# Recognition of a thermostable hemolysin by a helical minibinder

A tryptophan near the C-terminus is the most distinctive residue of this site on a thermostable hemolysin from Oceanospirillales. It follows a helix rich in leucine and alanine, with arginines toward the far end. All structures and binding effects described here are computational predictions, made without experimental measurement.

Target sequence: MLALRDEGVRGPGVRPVLIENPANQALIRRFIQRSFRERYGAHINVYSRHLLSLVDHQGGIRAAMGYQDGAEGPLFLEQYLGRPIERLLAEHTGKPVDRAAILEVGNLASTSGGRTRQLITALAPFFCARGYEWLVVTATPAVLNAFHRMGVGIELIPLAAASADALGKEAQCWGSYYNEEPVVVAGRLRKGLRRLLTGAARGLVRQWPQPQTDHQITLQEINA

Starting binder: MTKKELLRFAKENFGAFEEFEEIIERLEATTDPEILKFVDKFFKEEVPDTYDFFIEMLKQEKR

Predicted structure:
């Protein structure tokens, strides 16, 4: 069974939306900023290049996230690592890791606890199909628990504490965020999904309706 | 979803996975509306968040 089901908060009233135009990105940024201010007293001004949201039937934003391709430049979370993330991952796996296969997720905000998890779950196969092998995130305990419950990135690799010291004076913009002791974690996106998808694919093939064996099935359909 | 949309859904979300090659081939080969309905239902039930995301993307393309 795929790890993309979210039992807790997936209501019929929301759907994921990819937001590409600048005006809608500004709306998503405002939602993220308000969420961090309300939760942490934070006044963040750092946003991922790419922003996504869940919206309800009236177009109201219920969750948002950002993402950044590792080939596009330094990742925000690399400040916590003190060295390039692909080197850390290569040491852990014993194989070279291409920065183009690494995706940082950040700017996670939601109006309810499970909606952020729902958004990530919806997009994991989408990112895998685009060649991403690693999902990396700076995760609070709540975010870590959401990942563990979903099964995506079953083998989450802790890479570093996300220390406020890494940001210096800029840590003041984050309010109480670092009191939650976030950690940088990496998950093997493709490996975890491949195991789950193999079962689903085999189930689909096994359950595939058999072609009719009577004379009404045309041989042209078989040969076409 | 239509056959064209189902094929696009499968290719864009799962085309990098060898496990789905046979499924894509079978989906390309069929014109049977009951099989298409079965596959649509299967994706909606097994990957509902990915399915809903794709449906919304299709709606945005029509605007």
């Amino acid at each position: 069974m795929l790890a993309l089901r979210d039992e807790g908060v997936r209501g019929p009233g929301v759907r994921p939306v990819l937001i590409e135009n600048p005006a809608n990105q500004a709306l998503i940024r405002r939602f993220i900023q308000r969420s961090f201010r309300e939760r942490y007293g934070a006044h963040i001004n750092v946003y991922s290049r790419h922003l996504l949201s869940l919206v309800d039937h009236q177009g109201g934003i219920r969750a948002a996230m950002g993402y950044q391709d590792g080939a596009e430049g330094p990742l925000f979370l690399e400040q916590y690592l003190g060295r390039p993330i692909e080197r850390l991952l290569a040491e852990h796996t014993g194989k070279p890791v291409d920065r183009a296969a690494i995706l940082e997720v950040g700017n996670l905000a939601s109006t309810s606890g499970g909606r952020t998890r729902q958004l990530i779950t919806a997009l994991a196969p989408f990112f895998c199909a685009r060649g991403y092998e690693w999902l990396v995130v700076t995760a609070t305990p709540a975010v870590l628990n959401a990942f563990h419950r979903m099964g995506v990135g079953i083998e989450l690799i802790p890479l570093a504490a996300a220390s406020a010291d890494a940001l210096g004076k800029e840590a003041q913009c984050w309010g109480s965020y670092y009191n939650e002791e976030p950690v940088v974690v990496a998950g093997r996106l493709r490996k975890g999904l491949r195991r789950l998808l193999t079962g689903a694919a085999r189930g689909l093939v096994r359950q595939w309706p058999q072609p009719q064996t009577d004379h009404q099935i045309t041989l042209q359909e078989i040969n076409a | 979803m239509t056959k064209k949309e189902l094929l696009r859904f499968a290719k864009e979300n799962f085309g990098a996975f060898e496990e789905f090659e046979e499924i894509i081939e079978r989906l390309e080969a069929t014109t049977d509306p009951e099989i298409l309905k079965f596959v649509d239902k299967f994706f909606k039930e097994e990957v509902p968040d990915t399915y809903d995301f794709f449906i919304e993307m299709l709606k945005q393309e029509k605007r």

In the starting model, binder R26, I35, F38 and V39 surround that tryptophan, target W208. Each mutant is compared with the parent sequence, meaning the best design so far.

## 1. E18->D and R26->I

For the E18->D, R26->I mutant, predicted affinity declines sharply. In the parent, loop residue E18 grazes target R194, and R26 in helix 2 lies against target W208. The mutant has no reliable pose. Isoleucine lacks arginine's reach and its ability to stack on a ring, which may matter, but the two mutations cannot be separated.

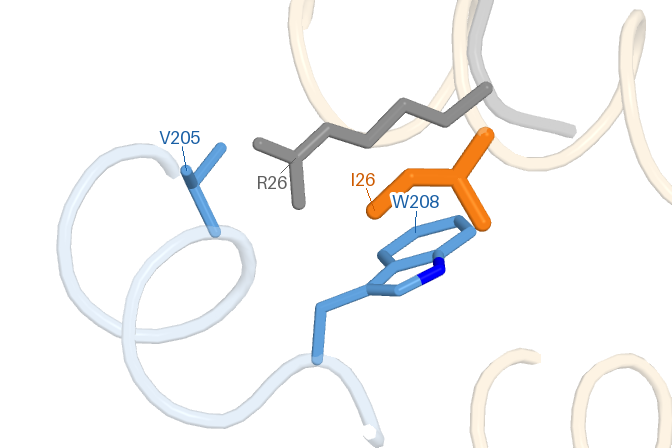
R26->I overlaid on the parent's pose beside target V205 and W208, with the old side chain gray, the new one orange and target residues blue. The close-ups each come from a single predicted structure, whose polar contacts are dashed; the text counts only contacts that most of the models share.

## 2. F42->E and E45->D

With F42->E and E45->D, modelled binding is far weaker than the parent's. Both lie in helix 3, where F42 covers target A200 and L204 and E45 makes no lasting contact. No dependable complex emerges. Placing a charge against this nonpolar patch is the likelier cause.

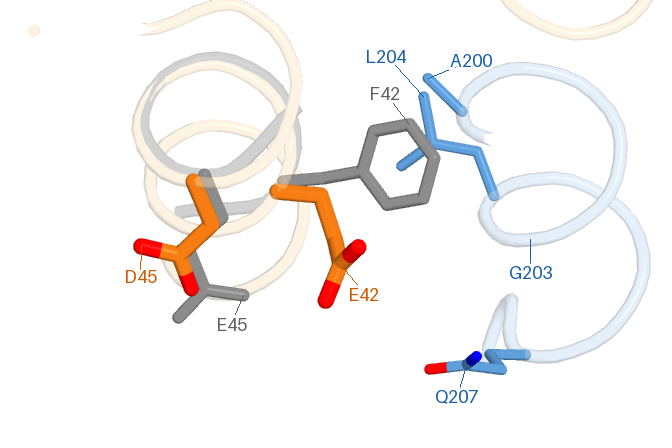
F42->E and E45->D, with target A200, G203, L204 and Q207.

## 3. E19->P and F43->Q

The E19->P, F43->Q mutant looks like a much worse binder in the prediction. Loop residue E19 forms a salt bridge with target R194 and a hydrogen bond with target T198, while F43 in helix 3 rests on target L204. Proline removes the charge and constrains the backbone, and glutamine makes a nonpolar contact polar. Either could explain why the pose becomes uncertain.

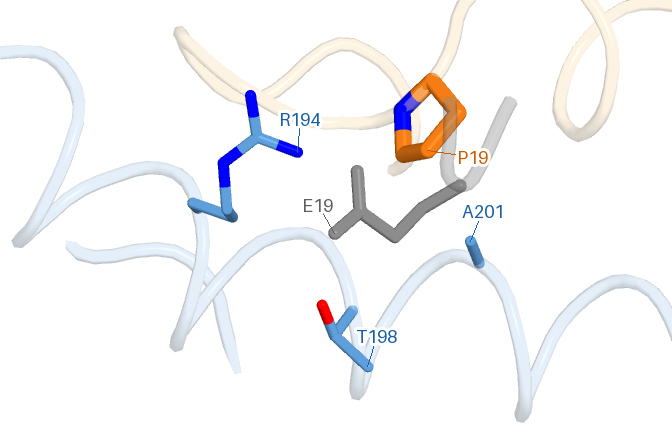
E19->P overlaid on the parent's pose, with target R194, T198 and A201.

## 4. T50->A

T50->A is predicted to enhance affinity. In helix 4, T50 hydrogen-bonds to the backbone of target A122, whereas alanine makes no persistent contact. Elsewhere, binder F14 gains target A201 but loses P125, binder F20 gains target T198, and binder F17 and E19 give up some interactions. Alanine favors helices and may let the binder settle differently, though the contacts offer no clear explanation. T50->A is carried forward.

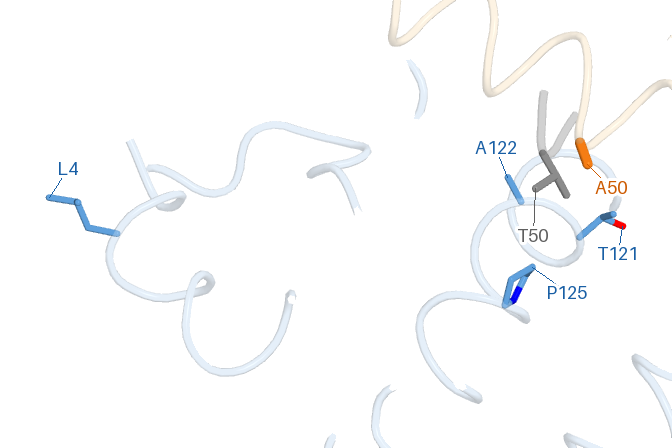
T50->A, with target L4, T121, A122 and P125.

## 5. D49->Y

After D49->Y, predicted affinity is reduced. D49, in helix 4, sits against target Q118 and T121. Tyrosine hydrogen-bonds to Q118 and packs against both it and target A122, and the binder shifts. These reasonable-looking contacts do not explain the decline.

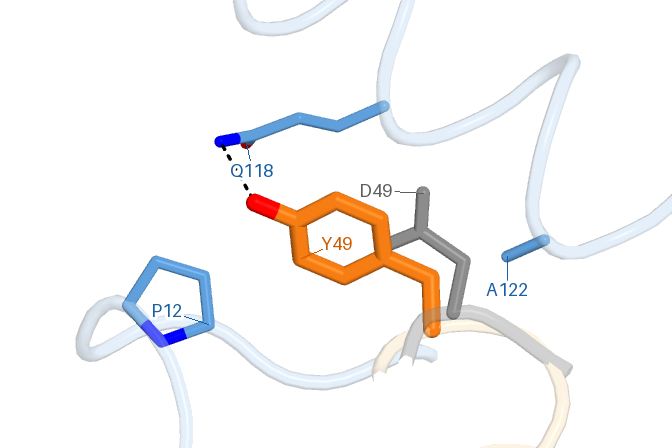
D49->Y with the old binder overlaid on the new pose, beside target P12, Q118 and A122.

## 6. N13->Q and L27->G

Together, N13->Q and L27->G are expected to make binding much worse. N13 in helix 1 touches target P125, and L27 in helix 2 touches target W208. The mutant cannot be placed with confidence. Glutamine is a modest change, whereas glycine removes a side chain from the tryptophan and tends to loosen helices, making it the stronger suspect.

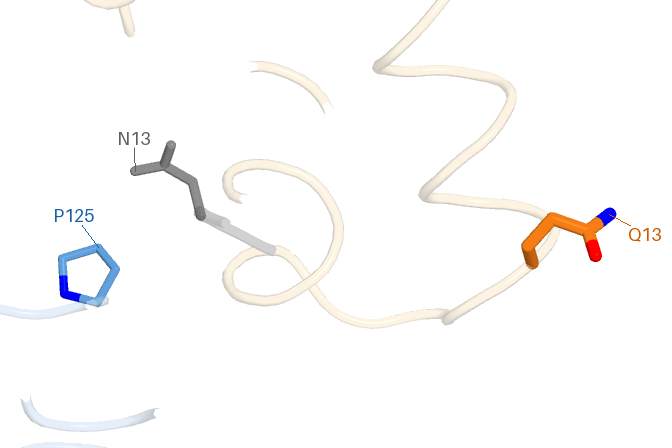
N13->Q overlaid on the parent's pose, with target P125.

## 7. E12->I and E46->N

For the E12->I, E46->N mutant, computed affinity improves. In helix 1, E12 only brushes target P125, but isoleucine packs against target F126 in a shifted pose. Position 46, in helix 3, remains at the fringe of target A200. The new hydrophobic contact is a plausible source of the gain, although neither mutation is tested alone. Both enter the parent sequence.

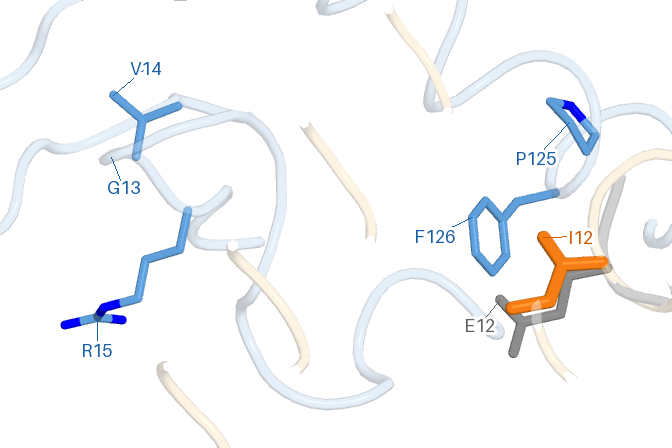
E12->I, with target G13, V14, R15, P125 and F126.

## 8. D49->Y and E56->I

With D49->Y and E56->I, predicted binding is on par with the parent's. In the current pose, D49 forms a salt bridge with target R117, and E56, also in helix 4, hydrogen-bonds to target H57. Tyrosine instead leans on target Q118, and isoleucine finds no stable partner. The binder moves, bringing its F53 and M57 onto target F126, which may offset the losses. The different outcome from mutant 5 could reflect either the new parent or E56->I.

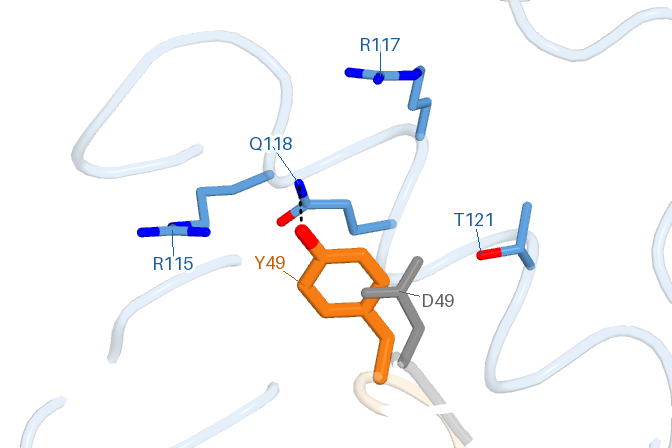
D49->Y, with target R115, R117, Q118 and T121.

## 9. E22->D and F42->L

The E22->D, F42->L mutant is modelled as a far poorer binder. Shortening E22 in helix 2 nearly removes its contact with target V205. Leucine trades F42's seat on target A200, G203 and L204 for target Q207, and binder F38 also loses L204 as the pose shifts. Hydrophobicity alone may be insufficient at position 42, though E22->D could contribute.

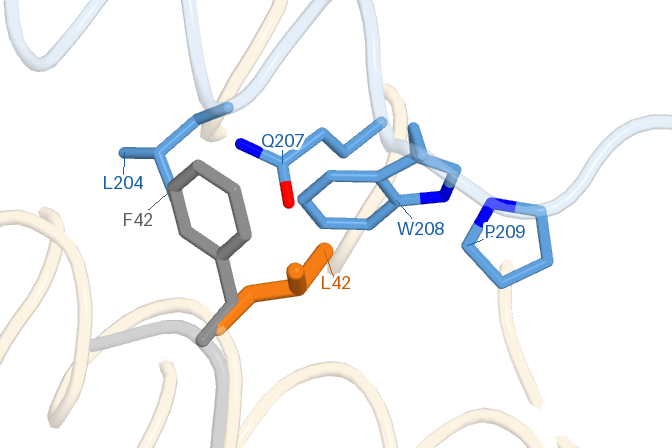
F42->L with the old binder overlaid on the new pose, beside target L204, Q207, W208 and P209.

## 10. Q60->W

Q60->W is predicted to preserve affinity. Q60 in helix 4 scarcely reaches target H57, while tryptophan contacts target A3. In the shifted pose, binder F53 and M57 gain target F126, but binder R26 loses a hydrogen bond to the backbone of target V205. Gains and losses appear to cancel, and the parent is retained.

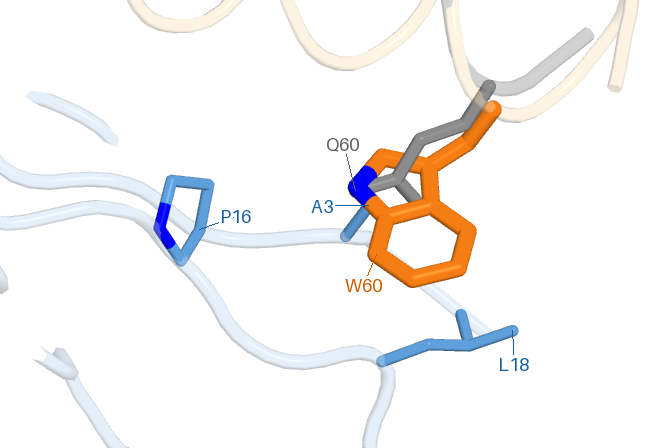
Q60->W with the old binder overlaid on the new pose, beside target A3, P16 and L18.

## 11. L27->M

After L27->M, computed affinity is essentially unchanged. Methionine, similarly sized and nonpolar, takes over leucine's contact with target W208. The binder shifts, gaining contacts with target P125 and F126 while losing its F17 contact with target L197 and its D49 salt bridge. Either side chain seems to suit the tryptophan, and leucine stays.

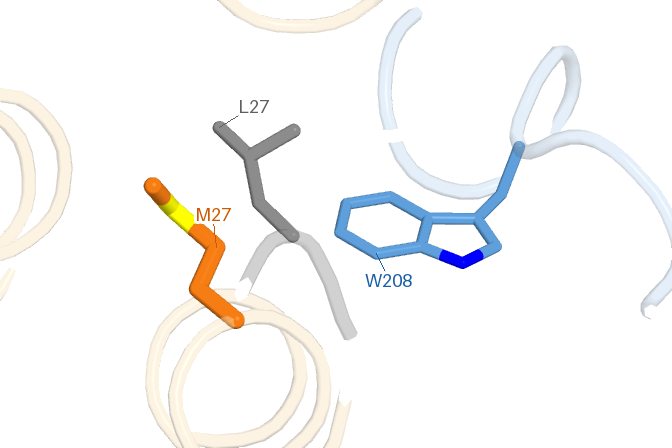
L27->M, with target W208.

## 12. F43->Y and F53->H

F43->Y with F53->H is expected to make binding far worse. In the parent, F43 meets target L204 and F53, in helix 4, meets target A122. The mutant yields no trustworthy pose. Both mutations keep a ring but add polarity at a nonpolar contact, so either may be responsible.

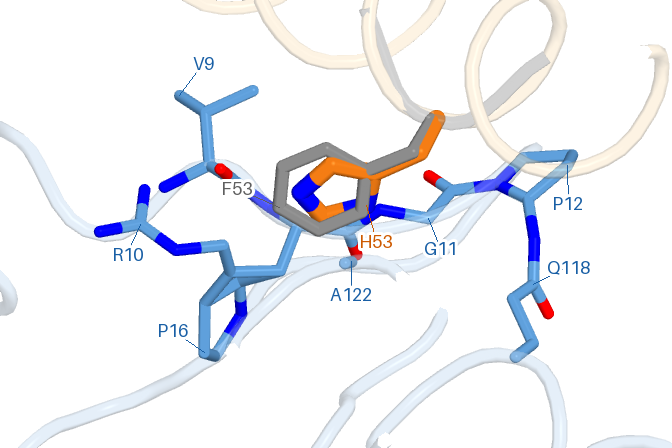
F53->H overlaid on the parent's pose, with target residues including R10, P16, Q118 and A122.

## 13. I23->V and D49->G

For the I23->V, D49->G mutant, predicted affinity declines. Valine keeps the contacts of I23, in helix 2, with target A201 and L204. Glycine forfeits the salt bridge to target R117 and only skims target L4 and A122. The binder shifts, and its R26 again loses the hydrogen bond to target V205. Lost polar interactions, a more flexible helix 4 or valine's smaller volume could each play a part.

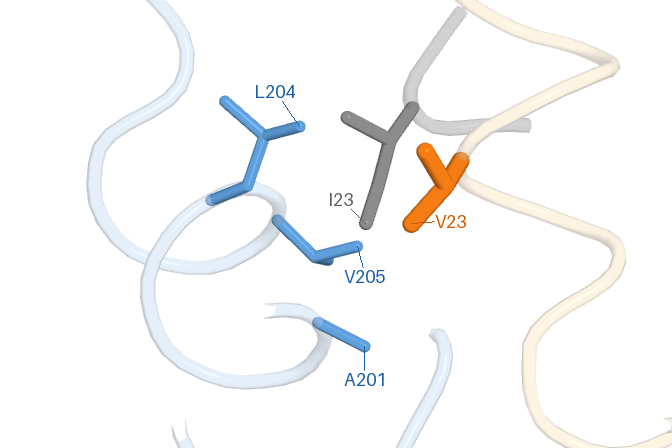
I23->V, with target A201, L204 and V205.

## 14. E19->W and D52->V

With E19->W and D52->V, modelled binding is much weaker than the parent's. Tryptophan abandons the salt bridge to target R194 and lies on target R202 and V205. In helix 4, valine reaches target R5, where D52 had no regular partner. The pose moves, costing binder D49 its salt bridge too. The added packing apparently fails to replace the charge pairing.

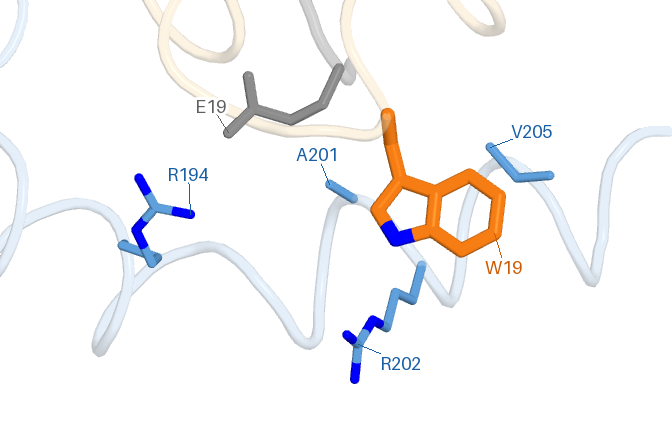
E19->W, with target R194, A201, R202 and V205.

## 15. N13->L and F42->Y

The N13->L, F42->Y mutant looks like a far better binder in the prediction. Leucine packs against target P125 and L197, which asparagine only grazes. Tyrosine keeps the ring on target A200, G203 and L204 and adds hydrogen bonding to the backbone of A200 and L204. As the pose adjusts, binder I12 gains target P125 and A129, while binder F17 and F20 leave L197. Both mutations seem chemically apt, and neither can be credited alone. Both are kept.

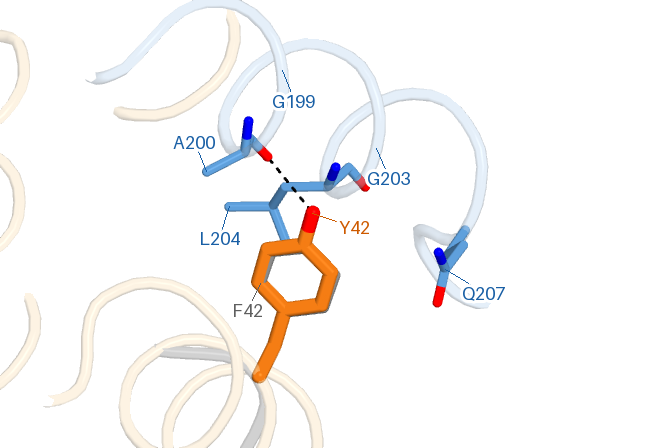
F42->Y with the old binder overlaid on the new pose, beside target G199, A200, G203, L204 and Q207.

## The resulting design

Mutant 15 is the best overall, carrying E12->I, N13->L, F42->Y, E46->N and T50->A. Its interface is modelled with confidence, and its predicted binding is far better than the starting binder's.

Final binder: MTKKELLRFAKILFGAFEEFEEIIERLEATTDPEILKFVDKYFKENVPDAYDFFIEMLKQEKR

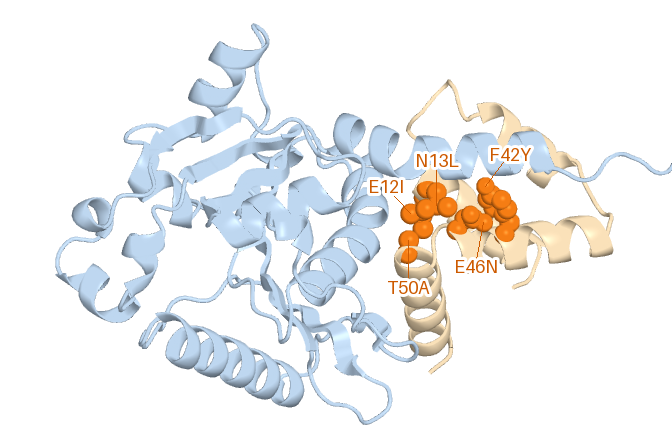
The final complex, with the target pale blue, the binder pale orange and the side chains that differ from the start as orange spheres.

## What the target wants

The predictions favor a broad nonpolar face. Binder I12 and L13 cover the region of target P125, and binder F53, F54 and M57 gather on target F126. Binder F14, F17, F20, I23, F38 and F43 line the target helix containing L197, A201 and L204. Target W208 is enclosed by binder R26, I35, V39 and a leucine or methionine at position 27.

At binder position 42, the models favor an aromatic ring, with tyrosine also able to bond to the target backbone. They favor keeping binder E19 opposite target R194, aspartate at position 49 near target Q118, and alanine over threonine at position 50.

The predictions argue against glutamate or leucine at binder position 42, added polarity at 43 or 53, glycine at 27 or 49, and loss of the acid at 19. These cautions all come from paired mutations, so each is an inference.